# Mutating a nanobody against a tetratricopeptide repeat protein

The starting design was a 113-residue nanobody (VHH), modelled against the helices and loops of a tetratricopeptide repeat protein from Comamonadaceae. All structures and binding effects here came from computation rather than measurement.

Target sequence: MDPRAQKEAQLTEALNAYAEGQFDEAIVKLTPLADAPELPLTLQIKARKFMAFSHCAAGRPRPCRQQFELALEQDPTFQLTEAEKGHPVWGREFINARNAARSKRNTRKTS

Starting nanobody: DVQLVESGGGLVQPGGSLRLSCAASESITNFLAMAWYRQGPGEQRELVAVIYRGGKTIYADSVKGRFTISRDNAKNMVYLLMSNLRPEDTAVYYCNRDFEDPWGQGTQVTVSS

Predicted structure:
Amino acid sequence: MDPRAQKEAQLTEALNAYAEGQFDEAIVKLTPLADAPELPLTLQIKARKFMAFSHCAAGRPRPCRQQFELALEQDPTFQLTEAEKGHPVWGREFINARNAARSKRNTRKTS
Amino acid sequence: DVQLVESGGGLVQPGGSLRLSCAASESITNFLAMAWYRQGPGEQRELVAVIYRGGKTIYADSVKGRFTISRDNAKNMVYLLMSNLRPEDTAVYYCNRDFEDPWGQGTQVTVSS
Repeated sequence: MDPRAQKEAQLTEALNAYAEGQFDEAIVKLTPLADAPELPLTLQIKARKFMAFSHCAAGRPRPCRQQFELALEQDPTFQLTEAEKGHPVWGREFINARNAARSKRNTRKTS
Repeated sequence: DVQLVESGGGLVQPGGSLRLSCAASESITNFLAMAWYRQGPGEQRELVAVIYRGGKTIYADSVKGRFTISRDNAKNMVYLLMSNLRPEDTAVYYCNRDFEDPWGQGTQVTVSS
């Protein structure tokens, strides 16, 4: 199996762990995928998004927000779907991450 | 594409109960999560309840203790049991999988005093 196919299979395994409520296991599996050069940006961002979801579902809002911030650094056009935005926890954390990313960009413009 | 068909809506008096059903065109074990959303007149669509494949559930604060989401993998169904209904529960209710498009037609719930 080529390196990209191996990383895609690991992403599938991580999403299955997430779906079974094994949030820490999902994060362990997702961590090497979020920056994997073998994966297209869209899948790197997907891995980062599900790390955020897993942290939020495990009751860890700060790590959740941090993953959204990292996703926005990798791709400033990153968005949640309307359905995802409606979630009472990660919807709020995504808004906070967007605000932090906007503030960071404004600082770079003035410096 | 996966099709999700909501049913079971209707007109009910305050304090009443209703059970919504969602039929999926493929096995719901294929999805990470199933959810119910609702949209009232002039409002944005809001999450009501989530059930993950592993059975964990999450509810909006406004419905906790009154609504119960459940799934039946053998029948390929997701349910929302609504009790002690209030006029503010009036909305079109939508079933959703994985927090993704597309949306179905929904089923209207009207709670009228």

Residues are numbered sequentially along each chain, not by an antibody scheme. In CDR1, L32 nestled against target L15, Y18, A19 and F50. The CDR2 residues Y52, R53, G54 and K56 lay along the target from N16 to F23, while F99 in CDR3 covered target A83, E84 and W90. From the framework, Y37 and W103 met target A83, and L47 met target H87.

## Round 1: G55->D

Introducing G55->D in CDR2 was predicted to lower binding, so the starting design remained the incumbent, the best so far. The glycine had made no lasting target contact, yet the aspartate variant could not be placed reliably. The loop may have needed glycine's flexibility or tolerated the charge poorly.

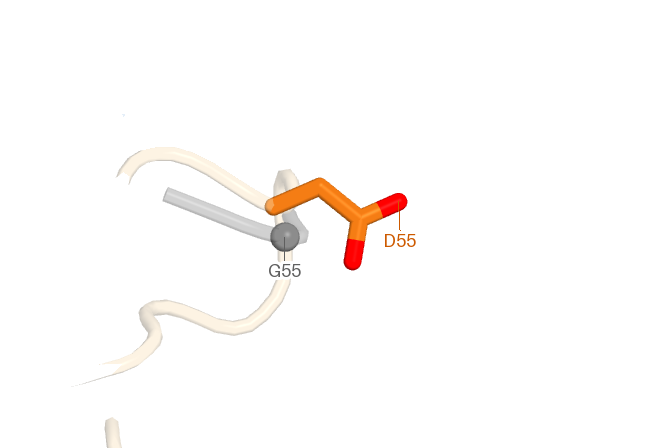
G55->D, with the old residue gray and the new orange; target residues, blue in close-ups, are too distant to appear. Dashes in these pictures mark polar contacts in a single prediction; only those that persist from model to model count as bonds in the text.

## Round 2: K56->I

With K56->I in CDR2, the prediction was steady binding, and the incumbent stayed. Lysine had leaned on target F23 and hydrogen-bonded to the backbone of target A57. Isoleucine lost that bond but touched target G21 and F23, while binder F99 picked up target H87. The added packing plausibly offset the loss.

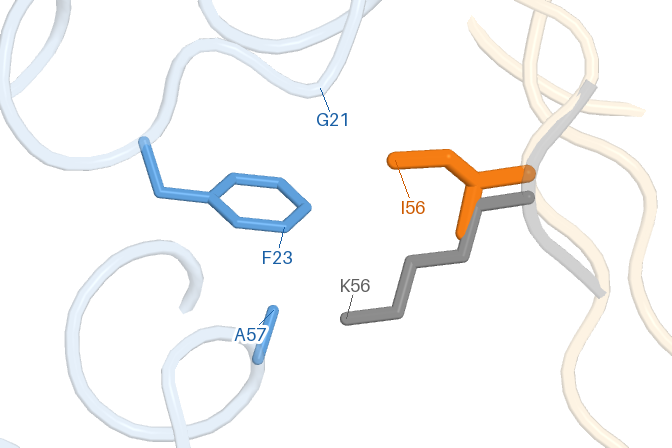
K56->I beside target G21, F23 and A57.

## Round 3: F99->M/D101->E

The computed effect of F99->M/D101->E in CDR3 was an improvement, and both mutations were carried forward. Methionine kept the ring's contacts with target A83, E84 and W90 and added H87, although a backbone hydrogen bond to target T81 was absent from this model. Neither acid at binder position 101 engaged the target steadily. A flexible hydrophobic chain may have fitted this surface better, but neither mutation was tested alone.

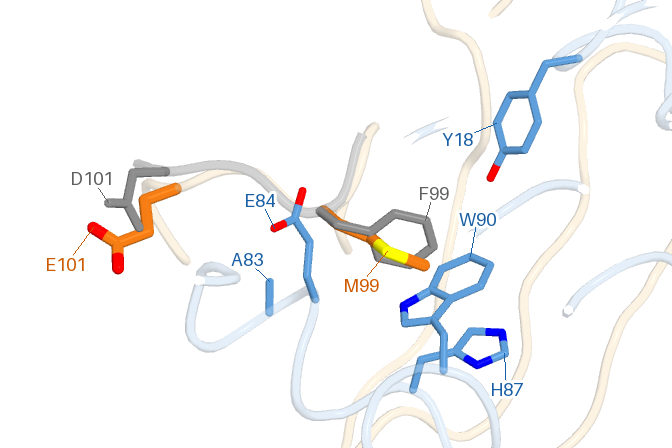
F99->M/D101->E with target Y18, A83, E84, H87 and W90.

## Round 4: R53->M

R53->M in CDR2 was expected to weaken binding greatly and was dropped. Arginine had formed a hydrogen bond with target N16 and a salt bridge with E20, besides packing and backbone bonding with A19. The variant had no dependable placement, probably because methionine could not replace the polar interactions of arginine's side chain.

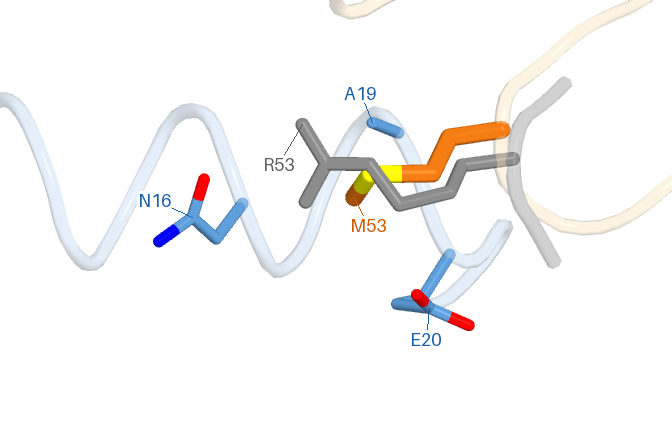
R53->M near target N16, A19 and E20.

## Round 5: E100->Q

Introducing E100->Q in CDR3 left predicted binding intact, and the incumbent was retained. Both side chains only grazed target A83, so the charge seemed to matter little there.

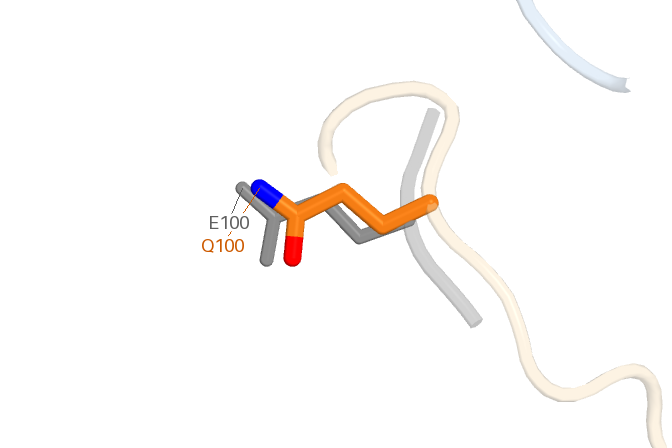
E100->Q, with no target residue near enough to draw.

## Round 6: Y52->W

With Y52->W in CDR2, the model showed much tighter binding, making this the incumbent. Tyrosine had packed against and hydrogen-bonded to target Y18. Tryptophan did both and also reached target A19, F23 and A57, while binder M99 gained target F53. The larger ring apparently filled a hydrophobic patch without sacrificing the polar link.

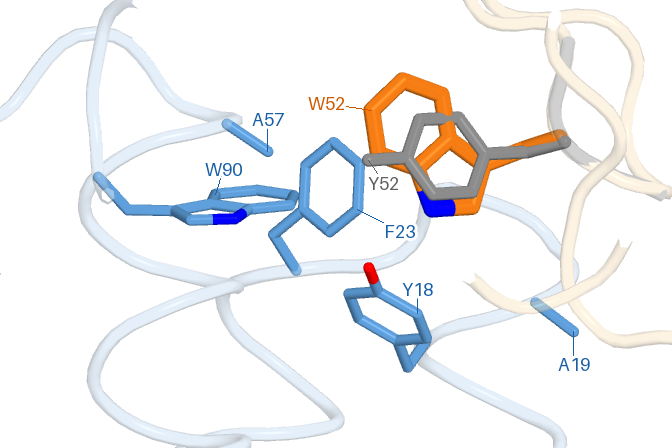
Y52->W among target Y18, A19, F23, A57 and W90.

## Round 7: W52->Y/G54->I

Against the incumbent, the predicted effect of W52->Y/G54->I was a large reduction, and the pair was discarded. It removed the broad tryptophan ring and put a branched side chain where binder G54 had bonded, backbone to backbone, with target A19. No trustworthy pose emerged, and either CDR2 mutation could have contributed.

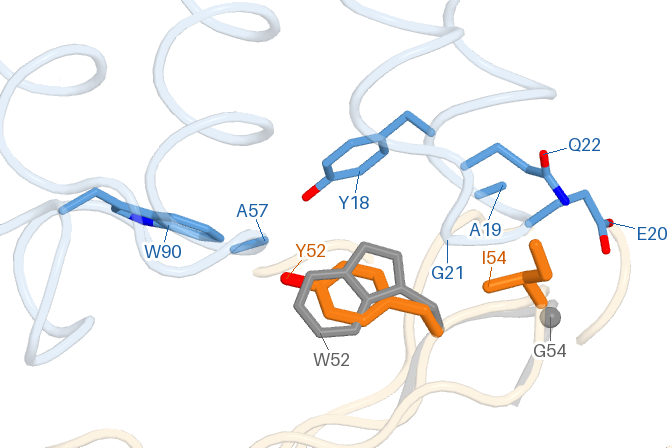
W52->Y/G54->I laid onto the earlier design's pose, near target Y18, A19, E20, G21 and A57.

## Round 8: G54->A

G54->A was expected to weaken binding sharply, so glycine stayed. Alanine preserved the backbone bond to target A19 and touched E20. Binder K56 gained a bond to the target A57 backbone, and binder I58 reached target V89, but binder W52 lost target A19, F23 and A57. Even a methyl group seemed enough to shift the loop and unseat the tryptophan.

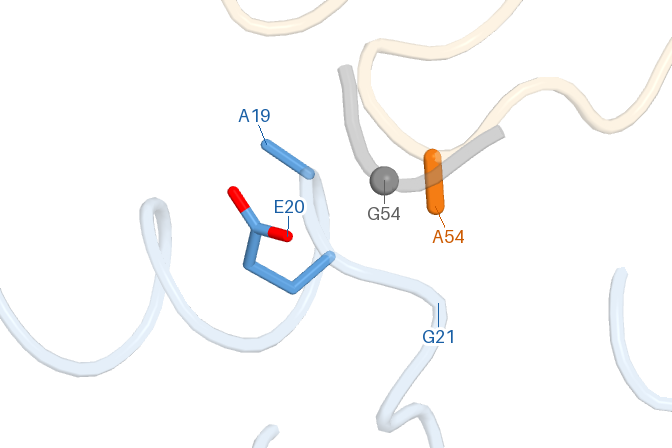
G54->A next to target A19, E20 and G21.

## Round 9: I58->Q

Introducing I58->Q in CDR2 raised predicted binding, and the variant became the incumbent. Isoleucine had simply rested against target A57, whereas glutamine hydrogen-bonded to its backbone. The amide probably satisfied a polar group that a hydrocarbon could only cover.

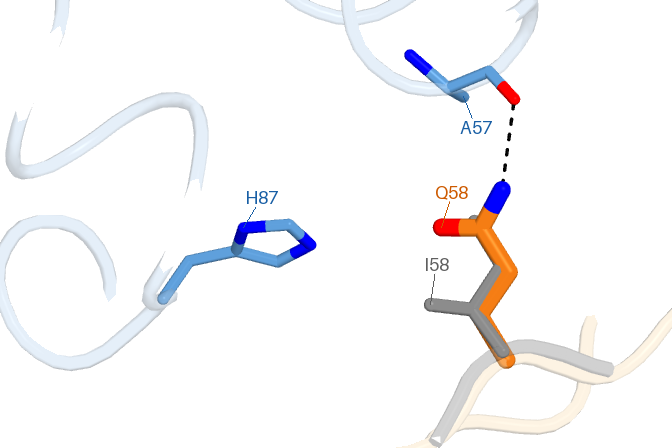
I58->Q with target A57 and H87.

## Round 10: Q58->K

With Q58->K, the prediction was looser binding, and glutamine was kept. Lysine lost the hydrogen bond and merely brushed target A57. Although also a donor, its longer, charged side chain apparently suited that backbone less well.

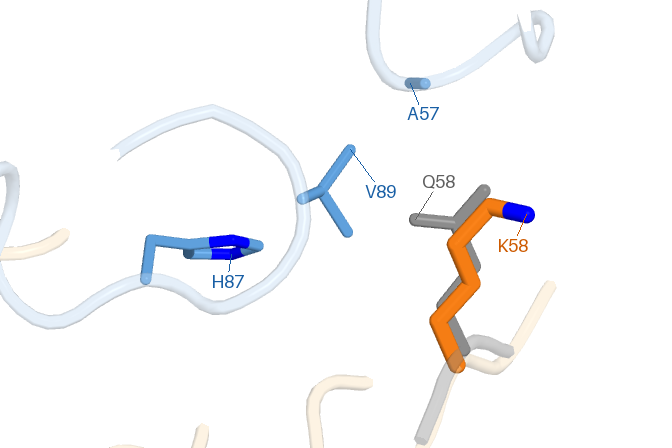
Q58->K with target A57, H87 and V89.

## Round 11: G54->K

The computed effect of G54->K was a large reduction in binding, leaving the incumbent in place. Lysine lay against target E20 and formed a salt bridge with it, but the backbone bond to target A19 disappeared. The new charge pair seemed a poor exchange for glycine's close fit.

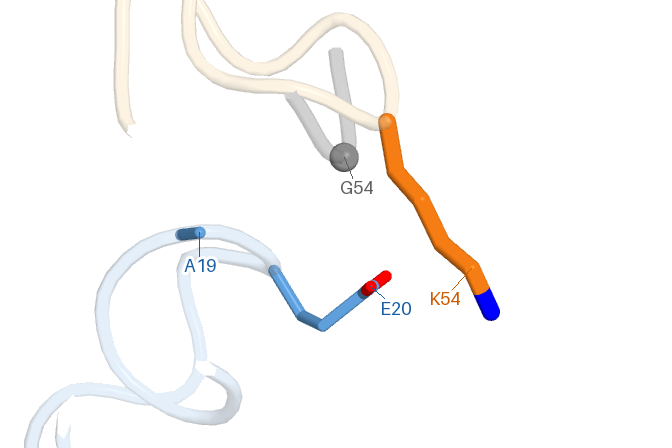
G54->K beside target A19 and E20.

## Round 12: G54->P

G54->P was expected to weaken binding and was not kept. Proline, which has no backbone amide hydrogen, lost the bond to target A19. It and binder R53 packed against target E20, while binder M99 lost its backbone bond to target T81, present in the incumbent. The contacts did not explain why proline cost less than alanine or lysine.

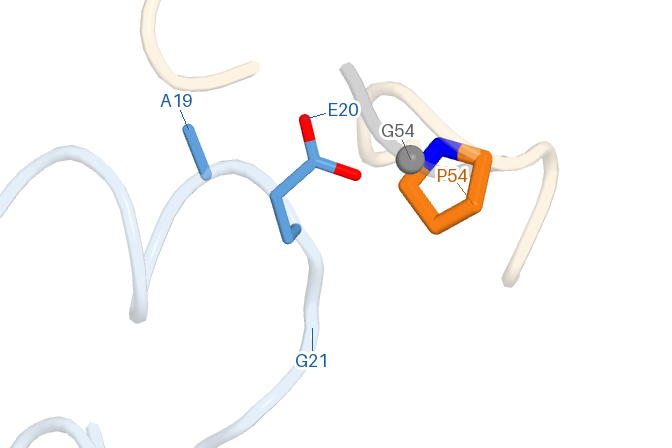
G54->P near target A19, E20 and G21.

## Round 13: W52->V

Introducing W52->V was predicted to lower binding severely, so tryptophan remained. The variant could not be positioned with confidence. Valine was presumably too short to span target Y18, A19, F23 and A57, and its side chain could not hydrogen-bond to Y18.

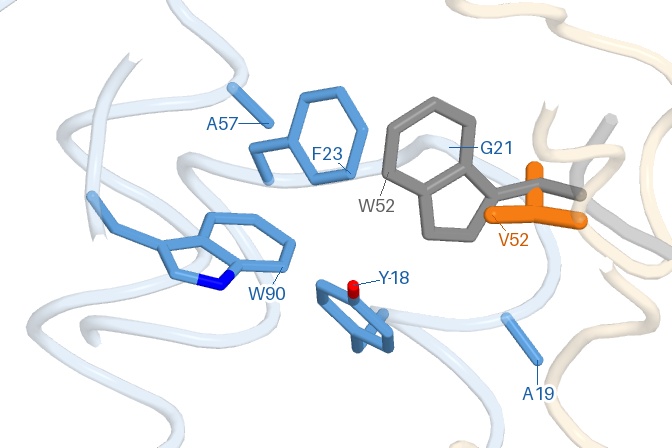
W52->V among target Y18, A19, G21, F23, A57 and W90.

## Round 14: L32->I/Q58->Y

With L32->I/Q58->Y, modelled binding was much looser, and neither mutation was adopted. In CDR1, isoleucine kept target Y18, A19 and F50 but lost L15, perhaps because it branches nearer the backbone than leucine. Tyrosine traded the bond to target A57 for packing against H87 and P88, and binder W52 also lost target A57. The two mutations' shares could not be separated.

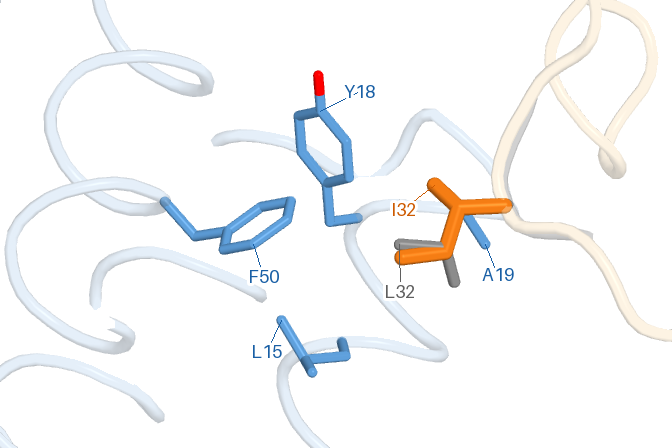
L32->I with target L15, Y18, A19 and F50.

## Round 15: L32->V/M99->H

The predicted effect of L32->V/M99->H was a large reduction, and the incumbent stood. Leucine had covered the patch around target L15 and F50, while methionine had touched target F53, A83, E84 and W90. The variant gave no reliable pose. Shortening one hydrophobic side chain and making the other more polar may both have hurt.

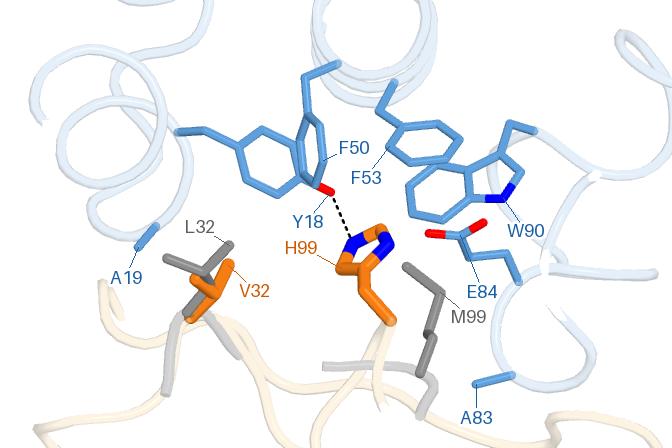
L32->V/M99->H with target Y18, A19, F50, F53, A83, E84 and W90.

## Round 16: W52->Y/Q58->F

W52->Y/Q58->F was expected to leave binding about unchanged, and the incumbent was kept. Tyrosine still touched target Y18 and F23 but lost A19, A57 and the hydrogen bond to Y18, and binder K56 slipped off target F23. Phenylalanine gave up glutamine's bond and settled against target H87, P88 and V89. That loop packing may have compensated, although Q58->F was never tested alone.

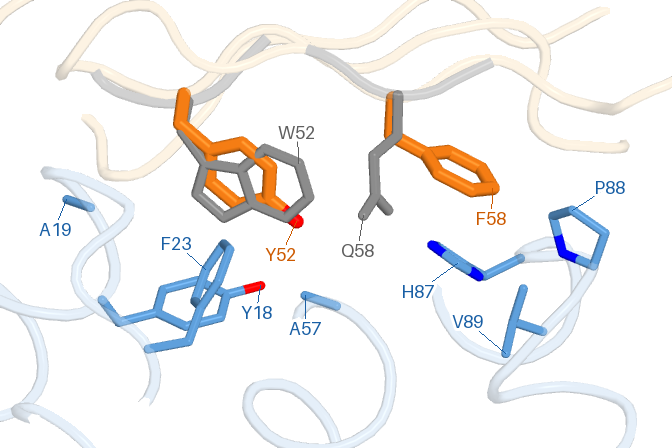
W52->Y/Q58->F with target Y18, A19, F23, A57, H87, P88 and V89.

## The final design: Y52->W/I58->Q/F99->M/D101->E

The best design was the incumbent from round 9. It was predicted to bind far better than the start, with a confidently modelled interface.

Final nanobody: DVQLVESGGGLVQPGGSLRLSCAASESITNFLAMAWYRQGPGEQRELVAVIWRGGKTQYADSVKGRFTISRDNAKNMVYLLMSNLRPEDTAVYYCNRDMEEPWGQGTQVTVSS

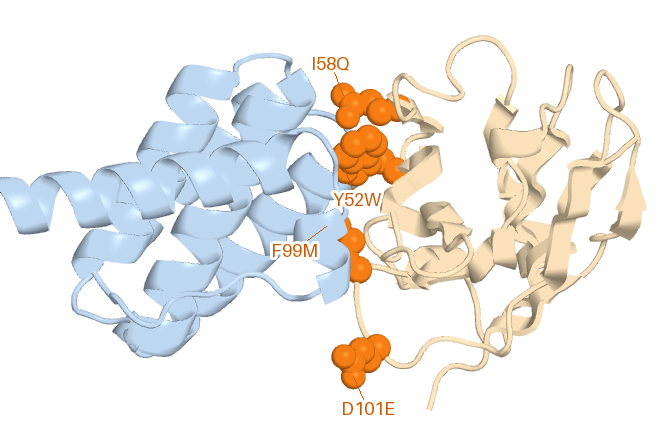
The final complex, target pale blue and binder pale orange, with the side chains from Y52->W/I58->Q/F99->M/D101->E as orange spheres.

## What the target wanted from a binder

The predictions favored hydrophobic coverage of the target's helices, supported by well-placed hydrogen bonds. In the binder's CDR2, that meant a large aromatic W52 over target Y18 and F23, a long polar R53 reaching target N16, G54 close against target A19, and the amide of Q58 at the target A57 backbone. Binder L32 and M99 covered nonpolar patches, though both were varied only in pairs. Framework Y37, L47 and W103 contacted the target between A83 and P88 and were never mutated.

Binder positions 56 and 100 tolerated the substitutions tried. The predictions argued against replacing G54, shrinking W52 to valine, removing the polar tip of R53, or placing aspartate at 55 or lysine at 58.